# Mutational analysis of a minibinder against a fission yeast Rho-GAP domain

Target, the Rho-GAP domain of *Schizosaccharomyces pombe* Rho-type GTPase-activating protein 1: VPLEILVERNNAQSTVGTGVGVKHIPAFIGNTLAAMKRKDMSVVGVFRKNGNIRRLKELSDMLDVSPDSIDYEQETPIQLAALLKKFLRELPDPLLTFKLFGLFITSSKLESEEERMRVLHLTICLLPKGHRDTMEVIFGFLYWVASFSHIDDEVGSKMDIHNLATVITPNILYSKSNDPVDESFLAIEAVHLLIENFEKFC

Starting design, a 76-residue minibinder: SEAERKALQLINNALDFVKNEKVEEELSKRFVQAVLKAPISKWESVVRKVIKDFKEEFAGDDDFDDDDFDDDDDDD

Computed backbone of the complex, before any changes:
Amino acid sequence: VPLEILVERNNAQSTVGTGVGVKHIPAFIGNTLAAMKRKDMSVVGVFRKNGNIRRLKELSDMLDVSPDSIDYEQETPIQLAALLKKFLRELPDPLLTFKLFGLFITSSKLESEEERMRVLHLTICLLPKGHRDTMEVIFGFLYWVASFSHIDDEVGSKMDIHNLATVITPNILYSKSNDPVDESFLAIEAVHLLIENFEKFC
Amino acid sequence: SEAERKALQLINNALDFVKNEKVEEELSKRFVQAVLKAPISKWESVVRKVIKDFKEEFAGDDDFDDDDFDDDDDDD
Repeated sequence: VPLEILVERNNAQSTVGTGVGVKHIPAFIGNTLAAMKRKDMSVVGVFRKNGNIRRLKELSDMLDVSPDSIDYEQETPIQLAALLKKFLRELPDPLLTFKLFGLFITSSKLESEEERMRVLHLTICLLPKGHRDTMEVIFGFLYWVASFSHIDDEVGSKMDIHNLATVITPNILYSKSNDPVDESFLAIEAVHLLIENFEKFC
Repeated sequence: SEAERKALQLINNALDFVKNEKVEEELSKRFVQAVLKAPISKWESVVRKVIKDFKEEFAGDDDFDDDDFDDDDDDD
């Protein structure tokens, strides 16, 4: 089901992100992120590690049939992150859209960070409202998650912004043609800058 | 700004009409080059120039239907 339809049918107002203005996002996104915020996000390898595959399928099936029956609080942070990635990967038009893939990739080919930032800002302004609102909530959340990557010398999730961008990007930014690996790297660089500089883009 | 918003609308419309992924990528590259070289106040004019030049280069191409590509219909 297209993201814009999900926002229209079962939206939640934003509880993650800058806090400027009210954003309407899919209810699943709001529920999942809210539950994850209440959990220990310093868990090693959050977003990187796979959850239980059978449980993931069970939760995904429940989401399709009876989304209100899901008790997000009983799931581990790793399981919720896996469910989020699966949801994003299954959108018919990826979060950052097929149309804009070329602009995102081109931004990563620019030599200066100033040029990359300018092009990325232009590009996110082109996103449909539902895609942009959802992106802002998720990236704000990921920026927050990254703050737990290195709590001290030996504690933390070890998921800094680059690592988070690496694991999330294949689910949200890719071409229709199942691109070569080289363009995957450029896509990761674009998402990395977006998350790292989240506050400047909003 | 209004100039920025108009330029973004023109870019969005142009990319909607491109069907070939390689052509879309080339057009995207041209837009990036144009806006990087211009102040925001001139983005609308440089974007319109990119569209015009691209349209002339690809006139009659099925990947680029210029019958629906009238810049004067951007009131909505």

The site on the target was largely helical. It comprised the stretch from Phe98 to Thr106, the loop residue Leu110 and a second helical stretch from Glu115 to Leu126, together with the Ser175–Ser177 loop and Glu183. Below, residues numbered 98 or higher belong to the target, and all others to the binder.

All structures, and all gains and losses described here, were estimated by computation rather than measured. Each mutant was made from, and compared with, the working design, meaning the best design up to that point. At first this was the starting design, which could not be placed reliably on the target.

## The two binder helices

Isoleucine in place of Asp16, in helix 1, was disfavored by the calculation. The mutation exchanged a negative charge for a branched hydrocarbon, but neither version had a dependable binding mode, so contacts could not explain the result.

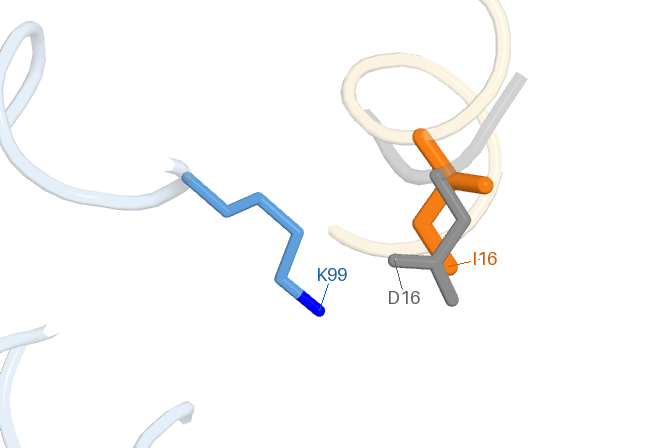
Isoleucine in place of Asp16, shown with target Lys99; close-ups have the old side chain in gray, the new one in orange and target residues in blue. These views use one predicted model apiece and draw its polar contacts as dashes; the text follows the consensus of the predictions, so the two can differ.

A mutant with isoleucine in place of Leu8 and proline in place of Asn12 was also disfavored. Its position on the target remained uncertain. Proline lacks the backbone hydrogen that helices use for bonding and may have disturbed helix 1, although the two mutations were not separated.

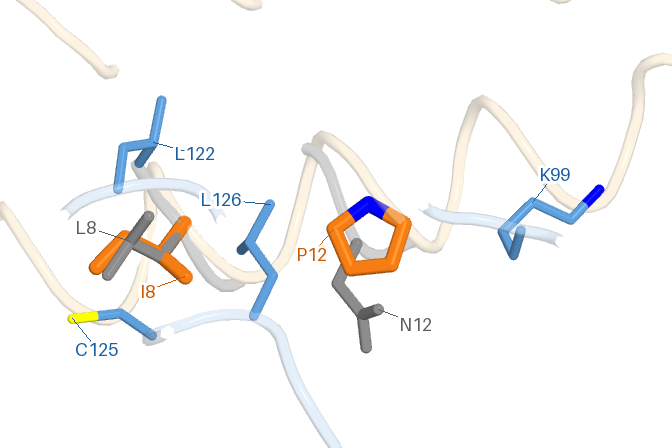
Isoleucine in place of Leu8 and proline in place of Asn12, with target Lys99, Leu122, Cys125 and Leu126.

Arginine in place of Glu25, combined with isoleucine in place of Val35, was strongly favored by the calculation. The binder now adopted a well-defined position, with both of these helix 2 residues at the interface. Arg25 lay against target Phe101 and formed a salt bridge with Glu183, while Ile35 rested on Leu122. The charge reversal may have turned repulsion from Glu183 into attraction, and the larger isoleucine may have reached Leu122 more easily, but neither mutation could be credited alone. This mutant became the working design.

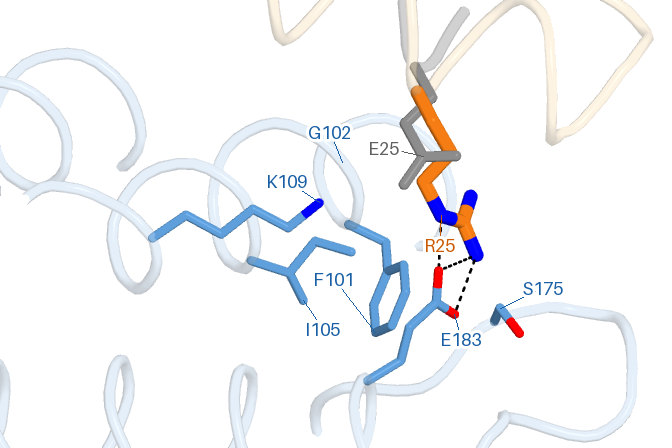
Arginine in place of Glu25, with target residues including Phe101, Ile105 and Glu183.

With methionine in place of Ile11 and isoleucine in place of Leu15, the design was strongly disfavored. Ile11 had only grazed target Leu103 and Leu126, whereas Met11 settled against Leu122. Leu15 had contacted both Lys99 and Leu103, but Ile15 retained only Lys99. Binder Glu24 also lost its hydrogen bond to the Gly102 backbone. Since both replacements were hydrophobic, side-chain shape appeared to matter on this face of helix 1.

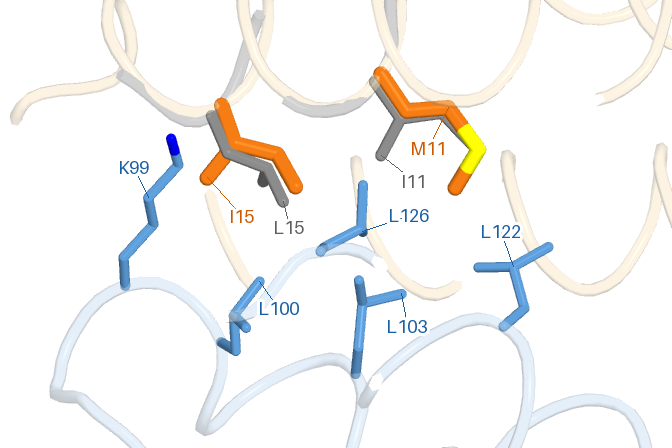
Methionine in place of Ile11 and isoleucine in place of Leu15, with target Lys99, Leu103, Leu122 and Leu126.

## Around target Lys99 and Gly102

The calculation disfavored valine in place of both Ile11 and Glu24. Val11 kept the same marginal contacts with Leu103 and Leu126. Val24, in helix 2, merely brushed Lys99 and had no polar group with which to maintain the bond to Gly102, and binder Ile35 lost contact with Leu122. These two losses offered a plausible explanation.

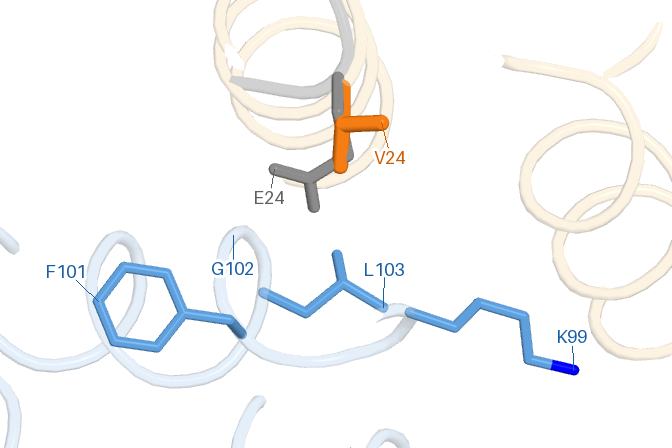
Valine in place of Glu24, with target Lys99, Phe101, Gly102 and Leu103.

Glutamate in place of Asp16 was strongly disfavored. Both acids formed a salt bridge with target Lys99, so the contacts did not account for the difference. Preserving a charge and its partner was not enough to make the longer side chain an acceptable substitute.

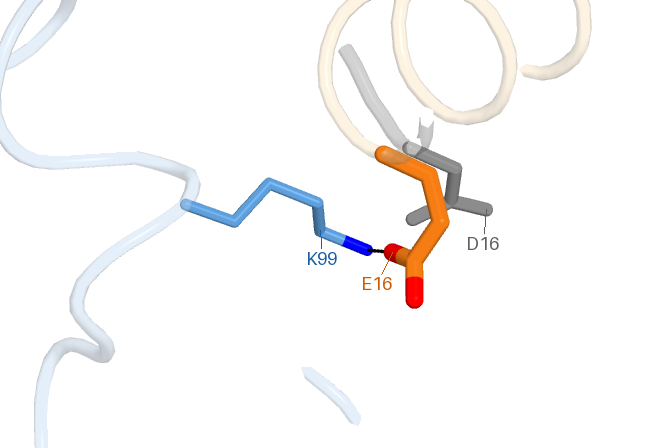
Glutamate in place of Asp16, with target Lys99.

Phenylalanine in place of Glu24 was likewise strongly disfavored by the calculation. Glu24 had hydrogen-bonded to the Gly102 backbone, whereas the mutant had no reliable placement at all. An aromatic ring could not supply that bond and may have been too bulky so close to the target helix.

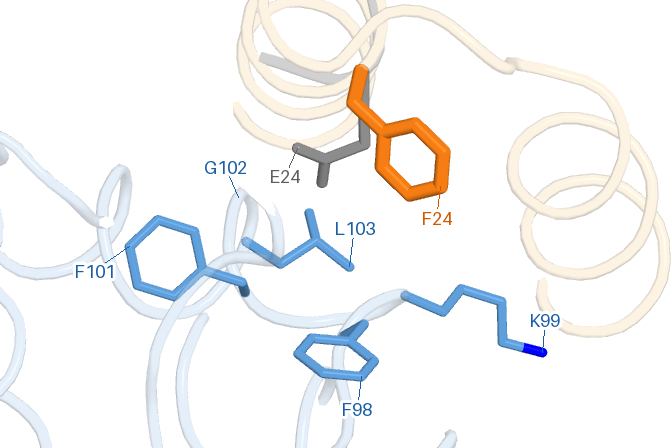
Phenylalanine in place of Glu24, with target residues including Phe98, Lys99 and Gly102.

## Helix 2 and the target's Ser175–Ser177 loop

Histidine in place of Glu21 was disfavored. The glutamate had made hydrogen bonds to the backbone of target Lys176 and Ser177, and to the Ser177 side chain. Histidine simply leaned against Ser177, suggesting that surface contact was a poor substitute for hydrogen bonding at this loop.

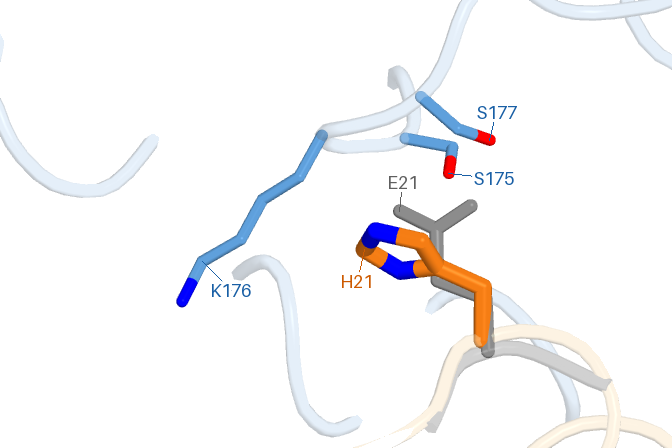
Histidine in place of Glu21, with target Ser175, Lys176 and Ser177.

Alanine in place of Glu21, together with glutamate in place of Ser28, was strongly disfavored, and the binding mode became uncertain. Alanine could not reproduce the side-chain bonds to the loop. Ser28 had fitted against target Gly102 and Leu103, where a longer, charged residue would probably be hard to accommodate. Either mutation, or both, could have been responsible.

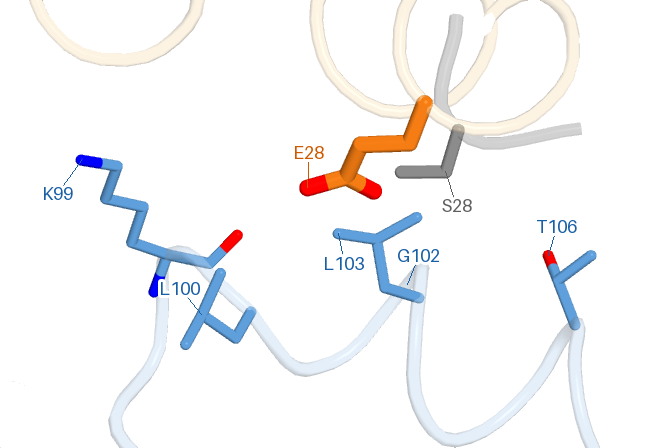
Glutamate in place of Ser28, with target residues including Gly102, Leu103 and Thr106.

The calculation also disfavored valine in place of Glu21. Valine made only glancing contact with Ser175 and Ser177. Binder Arg25 gained a hydrogen bond to Ser175, but this apparently did not offset the loss of the glutamate's bonds, which histidine had also given up.

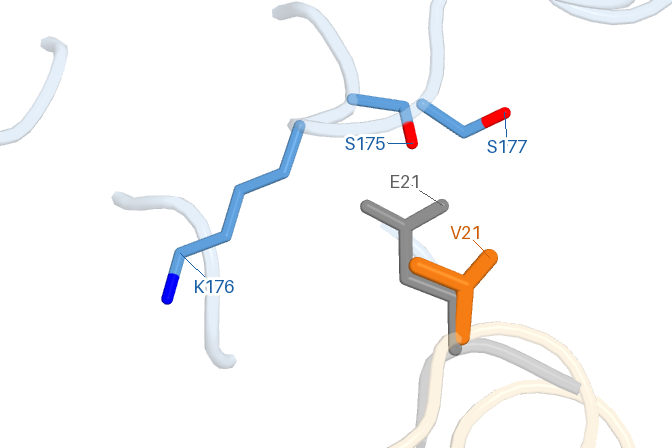
Valine in place of Glu21, with target Ser175, Lys176 and Ser177.

## Helix 1 and the surface around target Leu126

Arginine in place of Leu8 was favored by the calculation and was carried into the working design. Leucine had contacted target Leu122 and Leu126. Arginine kept both and extended to Cys125, although binder Trp43 lost its contact with Leu122. No salt bridge appeared, so the gain may have come from reach: the hydrocarbon portion of arginine can cover a nonpolar surface while its charged tip stays in water.

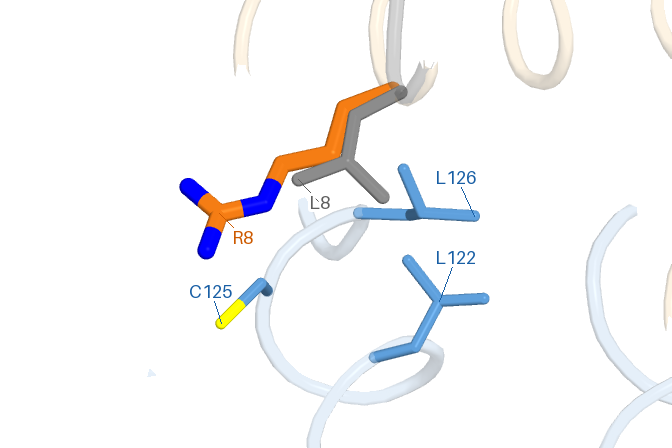
Arginine in place of Leu8, with target Leu122, Cys125 and Leu126.

Leucine in place of Arg8, accompanied by serine in place of Asn20, was disfavored. The reversion removed the Cys125 contact and restored that between Trp43 and Leu122. Position 20, in a binder loop, made no persistent contact with the target as either residue. The result was consistent with the preference for Arg8, though a contribution from Ser20 was not excluded.

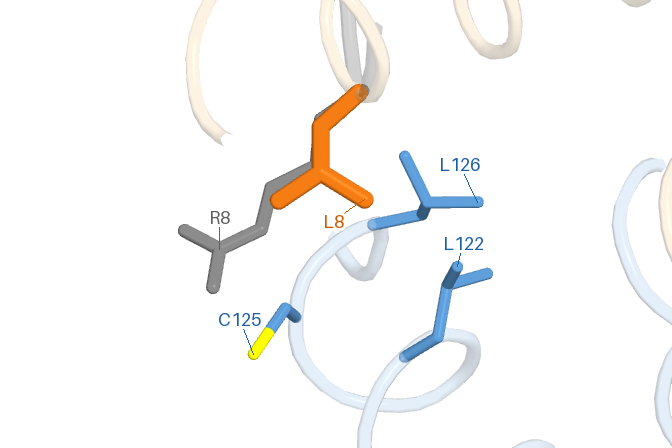
Leucine in place of Arg8, with target Leu122, Cys125 and Leu126.

A mutant carrying serine in place of Ile11 and aspartate in place of Asn12 was strongly disfavored. In the working design, Ile11 now rested on Leu126, and Asn12 hydrogen-bonded to Lys99. In the mutant the binder shifted, leaving Ser11 without a stable partner and Asp12 against Pro128. Arg8 lost Leu126, and Leu15 exchanged its packing against Lys99 and Leu103 for contact with Leu100 and a backbone hydrogen bond to Lys99, which Val18 also reached. Removing a hydrophobic side chain may have let helix 1 slip, but the two mutations were tested only together.

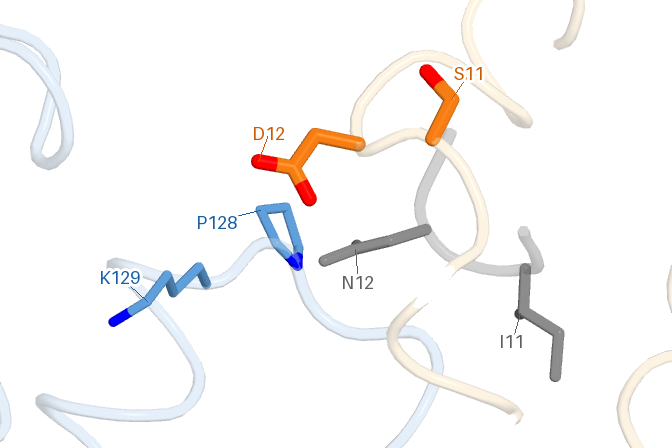
Serine in place of Ile11 and aspartate in place of Asn12, with target Pro128 and Lys129 and the previous binder superimposed on the mutant's position.

## Along the target's Phe98–Thr106 helix

The calculation strongly disfavored proline in place of Leu15 with lysine in place of Arg25. Leu15 had covered Lys99 and Leu103, while Arg25 had lain across Phe101 and Ile105 and paired with Glu183. The mutant could not be positioned with confidence. Proline may have distorted helix 1, and lysine, though still positive, lacks the flat guanidinium group of arginine; their separate effects remained unknown.

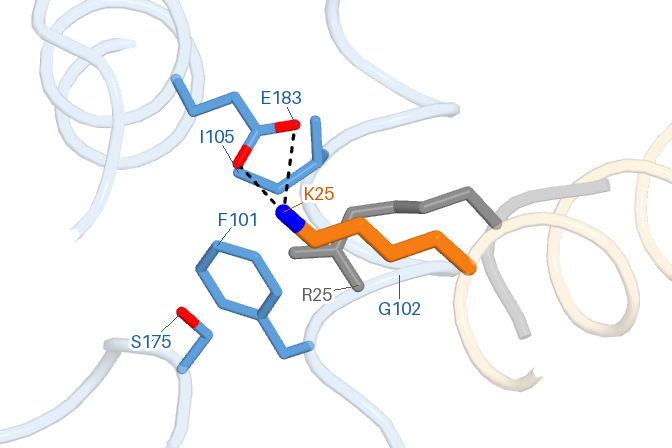
Lysine in place of Arg25, with target residues including Phe101, Ile105 and Glu183.

Glycine in place of Ser28 plus glutamate in place of Val32 was strongly disfavored as well, again without a dependable binding mode. Ser28 had sat against Gly102 and Leu103, and Val32 among Thr106, Leu110 and Val119. Glycine tends to destabilize helices, and a carboxylate is costly to bury in mostly nonpolar surroundings, so both mutations were plausible causes.

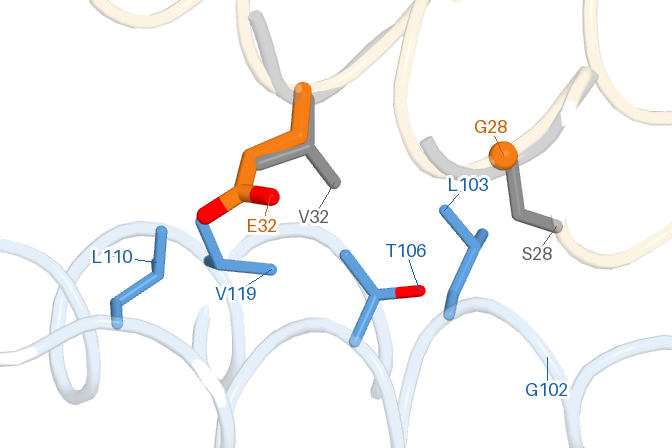
Glycine in place of Ser28 and glutamate in place of Val32, superimposed on the working design's position, with target Gly102, Leu103, Thr106, Leu110 and Val119.

Serine in place of Asn12, paired with glutamine in place of Glu24, was favored by the calculation, and both mutations were retained. Ser12 preserved the hydrogen bond to Lys99 and added another through its own backbone. Gln24 bonded to the backbone of Phe98 as well as Gly102, perhaps because an amide can donate hydrogen bonds that a charged carboxylate cannot. Elsewhere, Asp16 gained packing against Lys99, and Ser28 gained a hydrogen bond to the Leu103 backbone. The richer polar network probably contributed, but the benefit could not be assigned to one mutation.

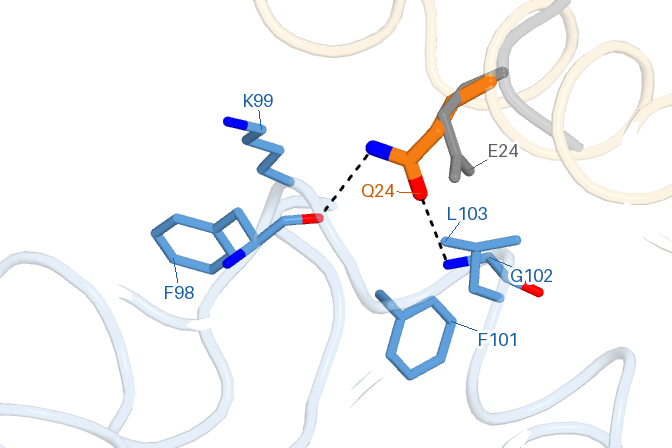
Glutamine in place of Glu24, with target residues including Phe98, Lys99 and Gly102.

## The complete interface

The best design overall had this sequence: SEAERKARQLISNALDFVKNEKVQRELSKRFVQAILKAPISKWESVVRKVIKDFKEEFAGDDDFDDDDFDDDDDDD

It differed from the start by Arg8, Ser12, Gln24, Arg25 and Ile35. The calculation strongly favored it over the starting design and predicted its interface with confidence.

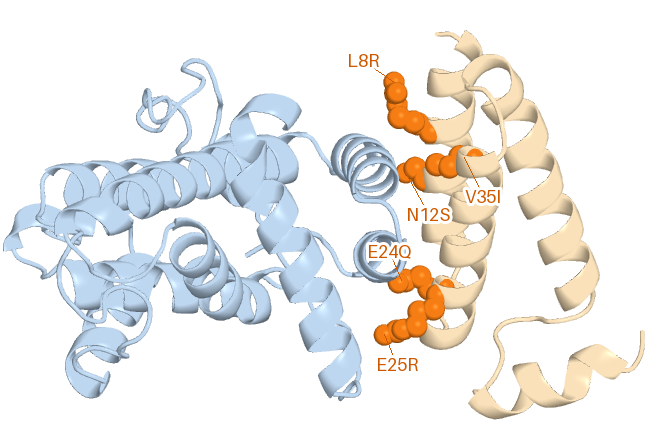
The final complex, with the target in pale blue, the binder in pale orange and side chains that differ from the start as orange spheres.

For this target, the predictions favored two helices presenting a nonpolar surface alongside specific polar contacts. On helix 1, that meant a long side chain, Arg8, across Leu122, Cys125 and Leu126, with hydrophobic Ile11 on Leu126 and Leu15 on Lys99 and Leu103. On helix 2, it meant a small Ser28 against Gly102 and Leu103, followed by aliphatic Val32, Ile35 and the unmutated Leu36 over the surface formed by Leu110, Val119 and Leu122.

The preferred polar groups were Ser12 and the short acid Asp16 at Lys99, Glu21 at the Lys176–Ser177 loop segment, the amide of Gln24 at the Phe98 and Gly102 backbone, and positively charged Arg25 at Phe101 and Glu183. Single mutations supported the choices at positions 8, 16 and 21, whereas the others rested mainly on paired mutations and modelled contacts. The predictions argued against lengthening Asp16, giving up the hydrogen bonds of Glu21 or placing a nonpolar residue at position 24. Less directly, they also argued against proline or glycine in these helices, reshaping the hydrophobic pair at 11 and 15, and acidic residues at 12, 28 or 32.